Designing a nanobody against a fungal RlpA-like protein

The target is an RlpA-like double-psi beta-barrel protein from Sphaerobolus stellatus: MFIPTSVKKFSCVLLSVVYILLESVHSSPVASGEDRTLRRTNSVQKRERATWFVTGIGACGNFNVNSDFIIALSIPQYANGANCGKGVTITYNGVTAHATVADECPGCPEGAIDLTEGLFTFLAGSLSVGVIDVEWSFDE

The starting binder is a 115-residue nanobody: QVQLVESGGGLVQAGGSLRLSCAASGFTFPIKQEAWYRQAPGKEREWVAAILYPNGQIKYADSVKGRFTISRDNAKNTVYLQMNSLKPEDTAVYYCYVVADERYWGQGTQVTVSA

In silico complex, binder last:
């Protein structure tokens, strides 16, 4: 039994080293340069649309204000409240923010998220941008 | 198809009362939340009160607790906001808000509270 990896995984591939399986570092880098490394390359990870909304009482039952860093999840990912209170990490153009799940976005397709106005402005610079494509995941 | 029609706004002196109504129609999906928001000139729209489903739990913003009451008449499919002990800072456009398959907003009704 090994630690509760935050799951993002990552191995195994394998690399390097040969056998790597034993990981590490080998492989990688530039070895440098590439394999895992090019941060931007991780951009092939799923990117999702992020919009913004006026917050108040969310489906998780708590009150939030515009400056709070919270998100609303699509119906499938809201999962009837099972993910309420979980932390998420969101990255947009190299800017990273941490937020908490506090609401459900019924109109969001699965994977898309809705952000408080303050969080959206922090990531995108202005609400007038309207929609951005982000990478995001649950923390852990 | 979905319609939210607000009424009951107007001008009232401080200390007075108003009752806002939001008649809802055209929803074919279960309603998840009914709420009132307000927006004063030059300010951001802010939450006031909500009814959360399916339990019917009611919540209020701190600024209105004890003065405002949200309720629903199921037979008329109408949500109310009873506003008592009104203050000048309650002056705003009040919006009905419903969450179902999407988020829906009413057109707003003006409430003006004079000193």
């Amino acid at each position: 039994m090994f630690i509760p990896t935050s799951v993002k995984k990552f191995s195994c591939v394998l690399l390097s080293v040969v056998y790597i399986l034993l990981e590490s570092v080998h492989s990688s880098p530039v070895a440098s340069g590439e394999d895992r490394t090019l941060r931007r390359t991780n951009s092939v990870q799923k990117r999702e649309r992020a919009t913004w909304f006026v917050t108040g009482i969310g489906a998780c039952g708590n009150f939030n204000v515009n400056s709070d860093f919270i998100i609303a999840l699509s119906i499938p990912q809201y999962a009837n409240g099972a993910n309420c209170g979980k932390g998420v990490t969101i990255t947009y153009n190299g800017v990273t923010a941490h937020a908490t799940v506090a609401d459900e976005c019924p109109g969001c397709p699965e994977g898309a998220i809705d952000l408080t106005e303050g969080l959206f402005t922090f990531l995108a610079g202005s609400l007038s941008v309207g929609v951005i494509d982000v990478e995001w995941s649950f923390d852990e | 198809q979905v319609q939210l029609v607000e009424s009951g706004g107007g001008l009232v002196q401080a200390g007075g009362s108003l009752r806002l109504s939001c008649a809802a129609s055209g929803f074919t999906f279960p309603i998840k939340q009914e709420a009132w928001y307000r927006q004063a000139p030059g300010k951001e729209r802010e939450w006031v009160a909500a009814i959360l489903y399916p339990n019917g739990q009611i919540k209020y913003a701190d600024s209105v607790k004890g003065r405002f009451t949200i309720s629903r008449d199921n037979a008329k499919n109408t949500v109310y906001l009873q506003m008592n002990s009104l203050k000048p800072e309650d002056t705003a456009v009040y919006y009905c808000y419903v969450v179902a398959d999407e988020r829906y907003w009413g057109q707003g009704t003006q409430v003006t509270v004079s000193a």

The site consists mostly of target loops: a glycine-rich stretch from Phe53 to Asn66, which includes Val54 and Ile57, and another from Asp103 to Gly107, which includes Glu104 and Pro106. Ile75 and acidic Asp114 lie in a helix and a strand, respectively. Numbering is sequential along each chain, with no antibody scheme, and mutations always refer to the binder. Every structure and effect on binding here comes from computation, not experiment.

Binder Lys59 in CDR2 rests on target Ile57 and hydrogen-bonds to the Gly61 backbone, while Val99 in CDR3 sits against target Pro106. Is it correct that Lys59Gln + Val99Asp outperforms the starting design? No, it is predicted to underperform badly, and no reliable binding arrangement emerges. Shortening the lysine or putting a charge against proline could each be costly.

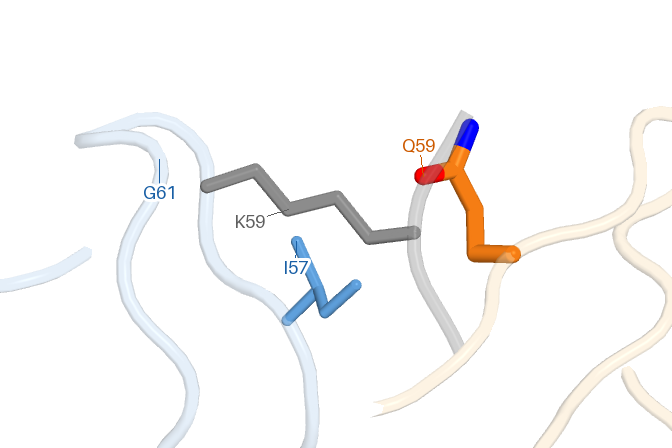
Lys59Gln near target Ile57 and Gly61, with the old side chain gray, the new one orange and target residues blue. Only one of the repeated predictions is pictured each time, with dashes for its possible hydrogen bonds; the text counts only contacts that most of the models share.

How is binding affected by Asp101Gly, at a CDR3 residue that only grazes target Pro106 and Gly107? Very negatively, in the prediction. The variant finds no convincing placement. Such faint contacts do not explain this, though glycine may make the loop too flexible.

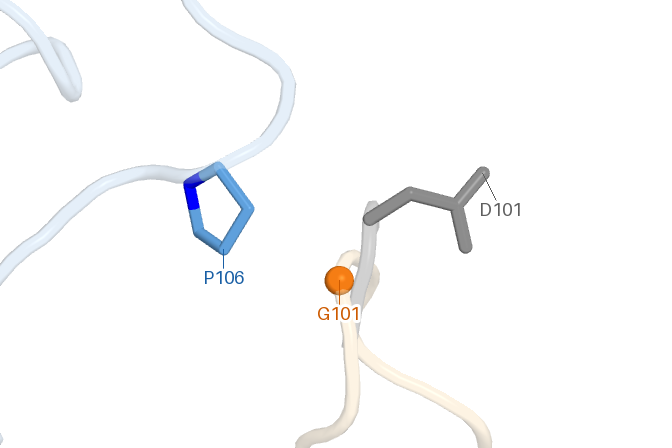
Asp101Gly beside target Pro106.

Binder Arg103 in CDR3 lies against target Phe53 and Cys105, forms salt bridges with Asp103 and Asp114, and hydrogen-bonds to the Glu104 backbone. Does Arg103Asn make the binder stickier? No, it is predicted to be far less sticky. The complex becomes uncertain, probably because short, neutral asparagine lacks the reach and charge to pair with the aspartates.

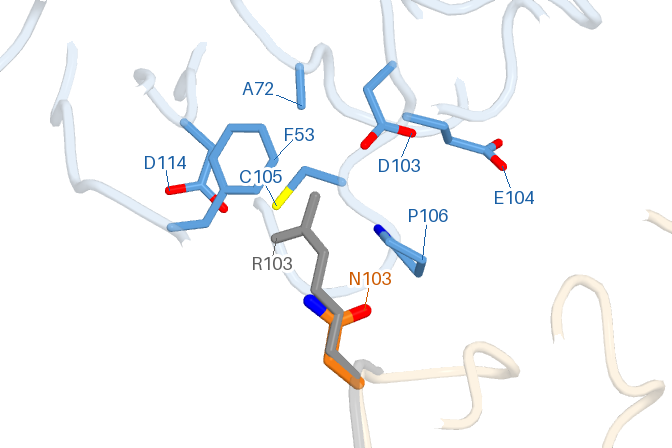
Arg103Asn laid onto the earlier design's pose, with target Phe53, Asp103, Glu104 and Asp114.

Binder Gln33 in CDR1 hydrogen-bonds to the backbone of target Ile57. True or false: Gln33Arg binds about as well as the starting design? False, it is predicted to bind better. Arginine keeps that bond, leans on target Gly58 and adds a salt bridge to Asp103, so a positive charge seems to suit this acidic patch. This becomes the best design so far.

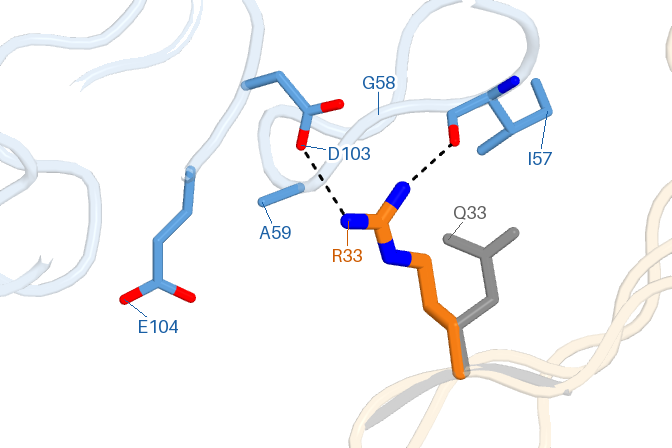
Gln33Arg near target Ile57, Gly58 and Asp103, with the old binder laid onto the new pose.

In CDR2, binder Leu52 touches target Ile57, and Pro54 has no lasting contact. What is the consequence of Leu52Phe + Pro54Lys? Predicted binding is essentially unaltered. The phenylalanine meets target Ile57 and Gly61, the lysine brushes Asn80, and binder Arg45 contacts target Val54, but binder Arg33 loses its backbone bond. Gains and losses may cancel, and neither mutation is kept.

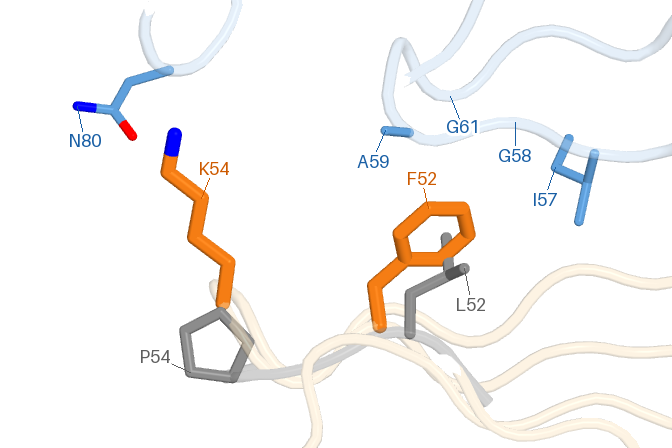
Leu52Phe + Pro54Lys with target Ile57, Gly61 and Asn80.

Would someone ordering Lys59Asn, which replaces the lysine touching target Ile57 and Gly61, get better or worse binding than with the best design so far? Much worse, by prediction. Asparagine still meets Ile57 but loses the Gly61 hydrogen bond. The binder shifts, and its Glu44 loses a bond to target Asn66. Lysine's length or charge probably helps seat it.

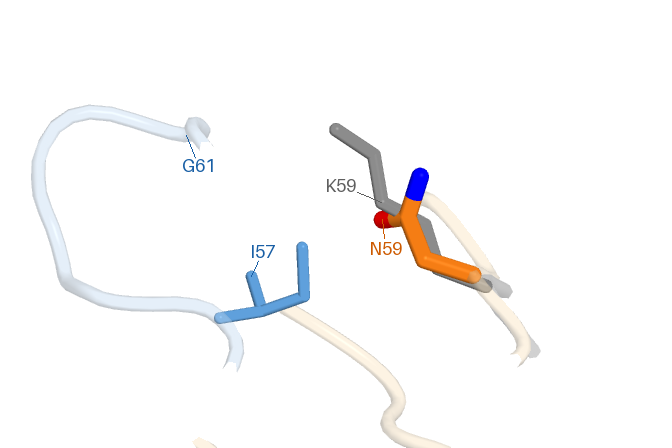
Lys59Asn beside target Ile57 and Gly61.

Is it correct that Arg103Trp, replacing the arginine between target Phe53 and the two aspartates, outperforms the best design so far? No, its computed binding falls far short, with no dependable model of the complex. Tryptophan offers ample surface but no salt bridges, suggesting that bulk cannot substitute for charge here.

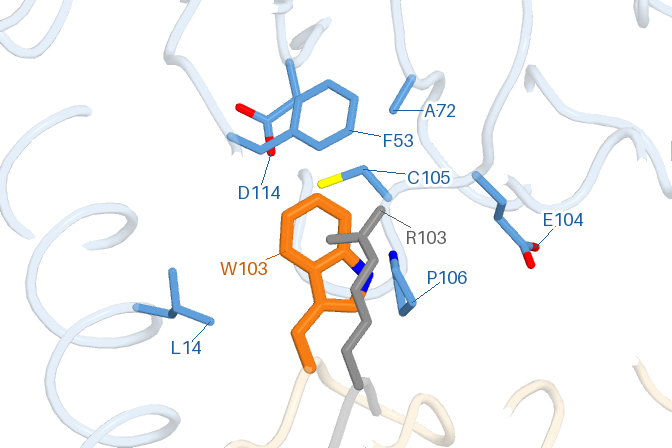
Arg103Trp with target Phe53, Glu104, Cys105 and Asp114.

How is binding affected by Arg33Gly, at the residue contacting target Ile57, Gly58 and Asp103? It is expected to suffer greatly. The binder cannot be placed with certainty, plausibly because glycine has no side chain to tie the two target loops together.

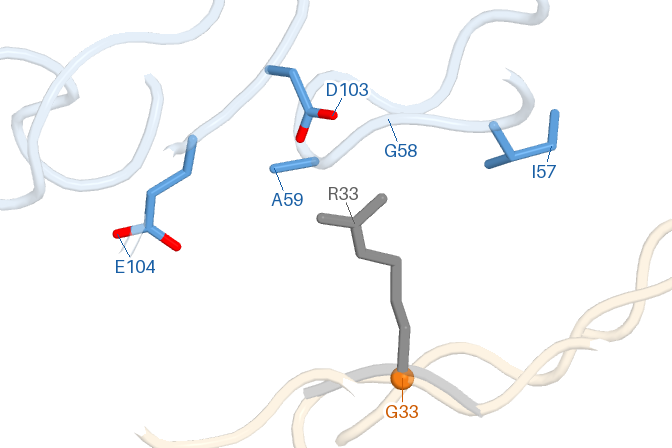
Arg33Gly laid onto the earlier design's pose, near target Ile57, Gly58 and Asp103.

Binder Lys32 in CDR1 forms a salt bridge with target Glu104, and Leu52 touches target Ile57. Does Lys32Tyr + Leu52Phe make the binder stickier? Yes, it is predicted to be stickier. In a shifted pose, tyrosine trades the salt bridge for contact with target Ile75 and Pro106, while phenylalanine covers Ile57 and Gly58. Broad rings may suit these nonpolar surfaces, though the comparison cannot divide the credit. Both mutations join Arg33 in the best design so far.

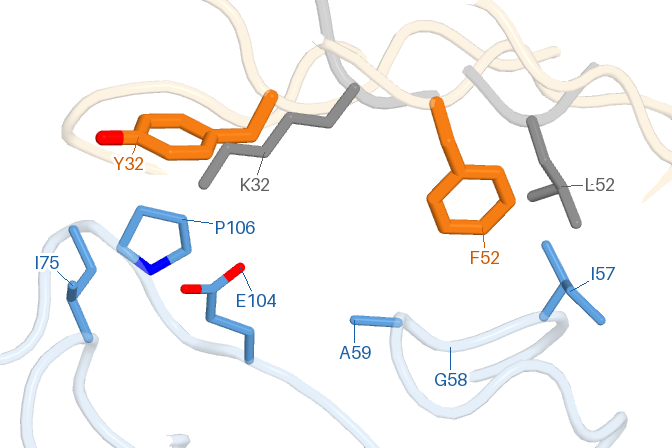
Lys32Tyr + Leu52Phe with target Ile57, Gly58, Ile75, Glu104 and Pro106.

Binder Phe52 now covers target Ile57 and Gly58, and Arg103 still pairs with both target aspartates. True or false: Phe52Tyr + Arg103Phe binds about as well as the best design so far? False, it is modelled as far worse and yields no trustworthy arrangement. The earlier substitutions at 103 make the missing arginine a likely cause, leaving the tyrosine's effect unknown.

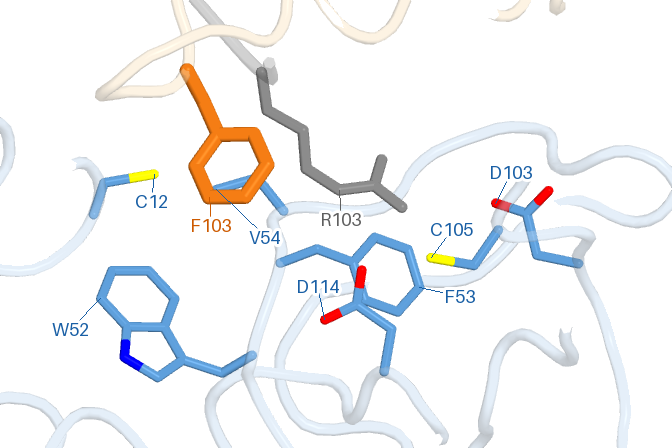
Arg103Phe with target Phe53, Asp103 and Asp114.

What follows from Phe52Ile + Tyr104Gln, which changes the ring on target Ile57 and Gly58 and a CDR3 tyrosine that skims target Ser6 and Val7? Predicted binding is sharply reduced. Isoleucine only grazes target Gly58, Ala59 and Gly61, glutamine makes no stable contact, and the shifted binder's Trp105 leaves target Val54. Poorer coverage of Ile57 may contribute, but either mutation could be responsible.

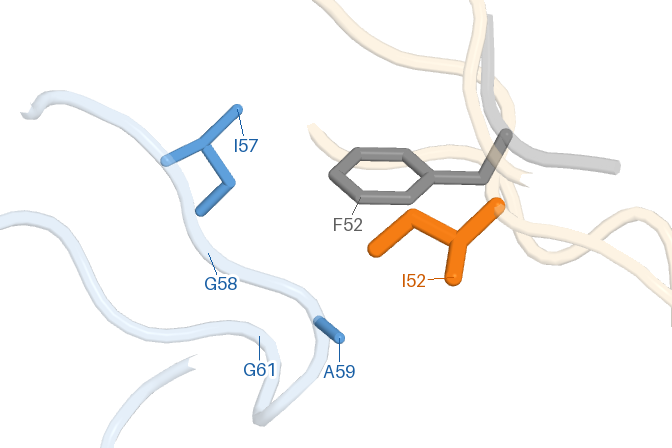
Phe52Ile with target Ile57, Gly58, Ala59 and Gly61.

Binder Arg33 bonds to target Ile57 and Asp103, while Phe52 covers Ile57 and Gly58. Would an order for Arg33Gln + Phe52Leu bring better or worse binding? Worse, according to the prediction. These starting residues retain the Ile57 contacts but give up the salt bridge and the Gly58 contact as the pose moves. That fits the earlier gain from Arg33, without isolating position 52.

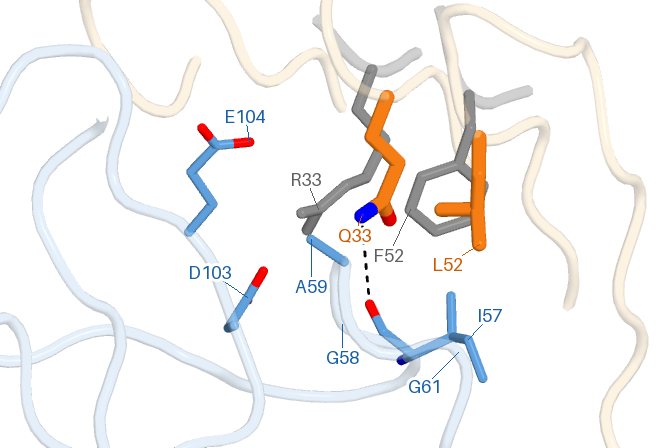
Arg33Gln + Phe52Leu with target Ile57, Gly58 and Asp103.

Is it correct that Arg33Glu + Ala100Ser, changing the partner of target Asp103 and a CDR3 alanine that lightly meets target Pro106 and Gly107, outperforms the best design so far? No, it is predicted to do far worse, and its position on the target is unresolved. Glutamate would probably repel Asp103, although the serine may also contribute.

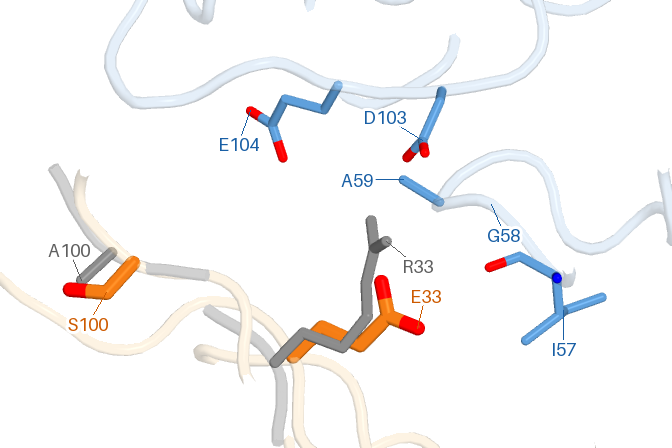
Arg33Glu + Ala100Ser with target Ile57, Asp103 and Glu104.

How is binding affected by Glu102Arg, at a CDR3 residue in slight contact with target Lys9? Hardly at all, in the computation. The pose shifts and arginine finds no steady partner, so charge here seems to matter little. The mutation is not kept.

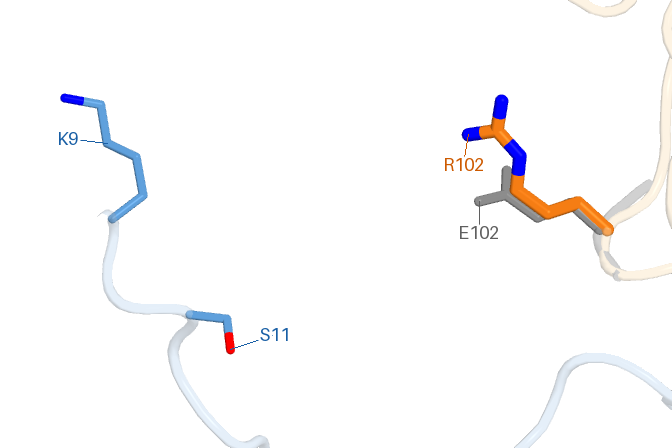
Glu102Arg near target Lys9 and Ser11.

Does Tyr32Arg, replacing the ring against target Ile75 and Pro106, make the binder stickier? No, it is predicted to be less sticky. Arginine touches Pro106 and restores a salt bridge to Glu104, but loses Ile75. The binder moves, gaining some contacts while its Tyr37 and Trp47 leave target Val54 and Gly56, respectively. Covering the nonpolar patch appears more valuable than pairing with Glu104.

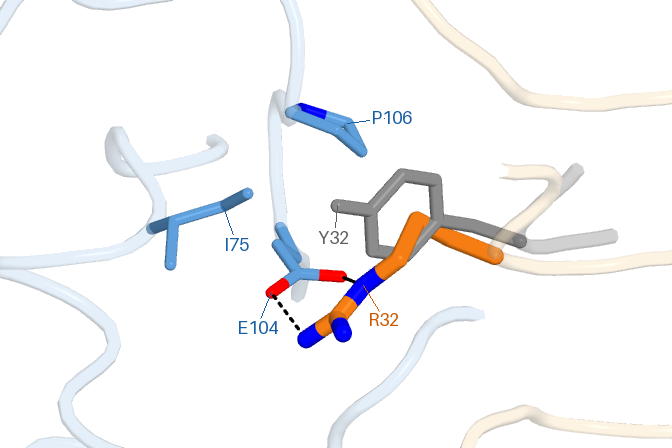
Tyr32Arg with target Ile75, Glu104 and Pro106.

True or false: Lys59Ile, at a lysine now touching only target Ile57, binds about as well as the best design so far? False, its predicted binding is far worse. Isoleucine keeps that contact, while binder Arg33 loses its bond to the Ile57 backbone. The contacts hardly explain so large a drop, but as with asparagine, lysine's length or charge may be missed.

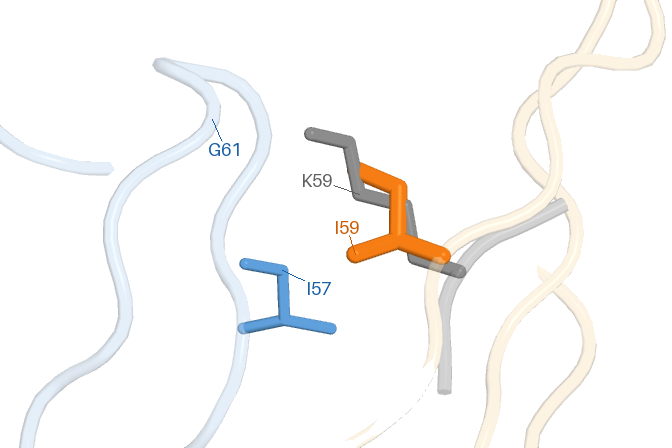
Lys59Ile beside target Ile57 and Gly61.

Binder Tyr32 rests on target Ile75 and Pro106, and Ala50 in CDR2 just reaches target Ile57. What is the consequence of Tyr32Leu + Ala50Phe? Modelled binding is greatly reduced, with no credible fit. Leucine may cover too little, or phenylalanine may crowd a space suited to alanine.

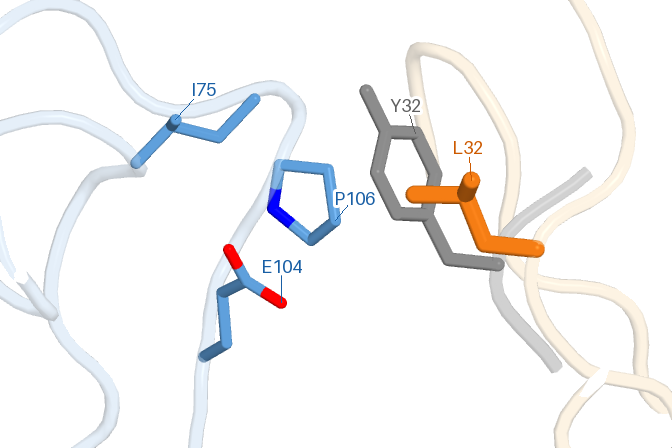
Tyr32Leu laid onto the earlier design's pose, with target Ile75, Glu104 and Pro106.

Would ordering Phe29Ser, at a CDR1 residue with no persistent target contact, bring better or worse binding? Better, the prediction says, and the mutation is kept. Serine has no steady contact either, the pose shifts, and binder Arg103 loses its bond to the target Glu104 backbone. The contacts do not explain the gain, which might come from a change in loop shape.

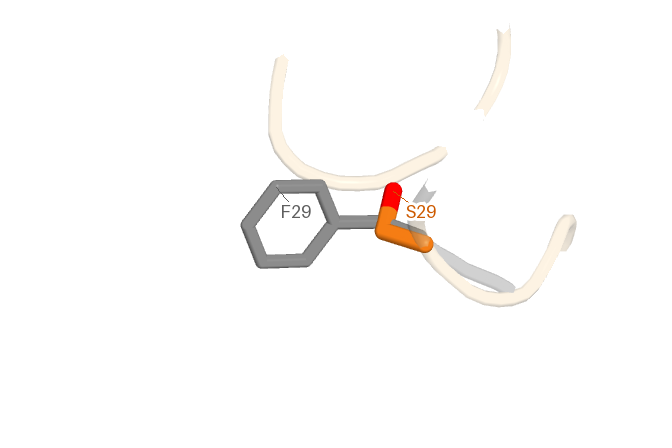
Phe29Ser, with no target residue close enough to be drawn.

The overall best design carries Phe29Ser + Lys32Tyr + Gln33Arg + Leu52Phe and is predicted to bind far better than the start, with a confidently modelled interface: QVQLVESGGGLVQAGGSLRLSCAASGFTSPIYREAWYRQAPGKEREWVAAIFYPNGQIKYADSVKGRFTISRDNAKNTVYLQMNSLKPEDTAVYYCYVVADERYWGQGTQVTVSA

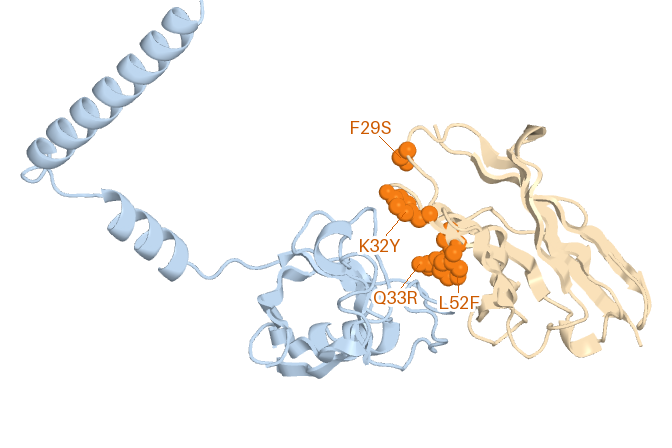
The final complex, with the target pale blue, the binder pale orange and side chains that differ from the start as orange spheres.

What does this target want from a binder? The predictions favor arginines at binder positions 33 and 103, which in the final model pair with target Asp103 and Asp114, respectively. They favor tyrosine at 32 over target Ile75 and Pro106, and lysine at 59 beside target Ile57. Phenylalanine at 52 covers target Ile57 through Ala59, though its benefit is never isolated. Binder Tyr37, Trp47 and Trp105 supply aromatic contacts along the target's glycine-rich loop, and Val99 meets target Pro106. Away from the contacts, serine is preferred to phenylalanine at 29.

The predictions argue against removing either arginine, replacing Lys59 with a shorter neutral residue, putting glycine at 101, or trading the ring at 32 for a salt bridge. Positive charge appears most useful where it reaches the target's aspartates, and aromatic rings where they cover its nonpolar surface.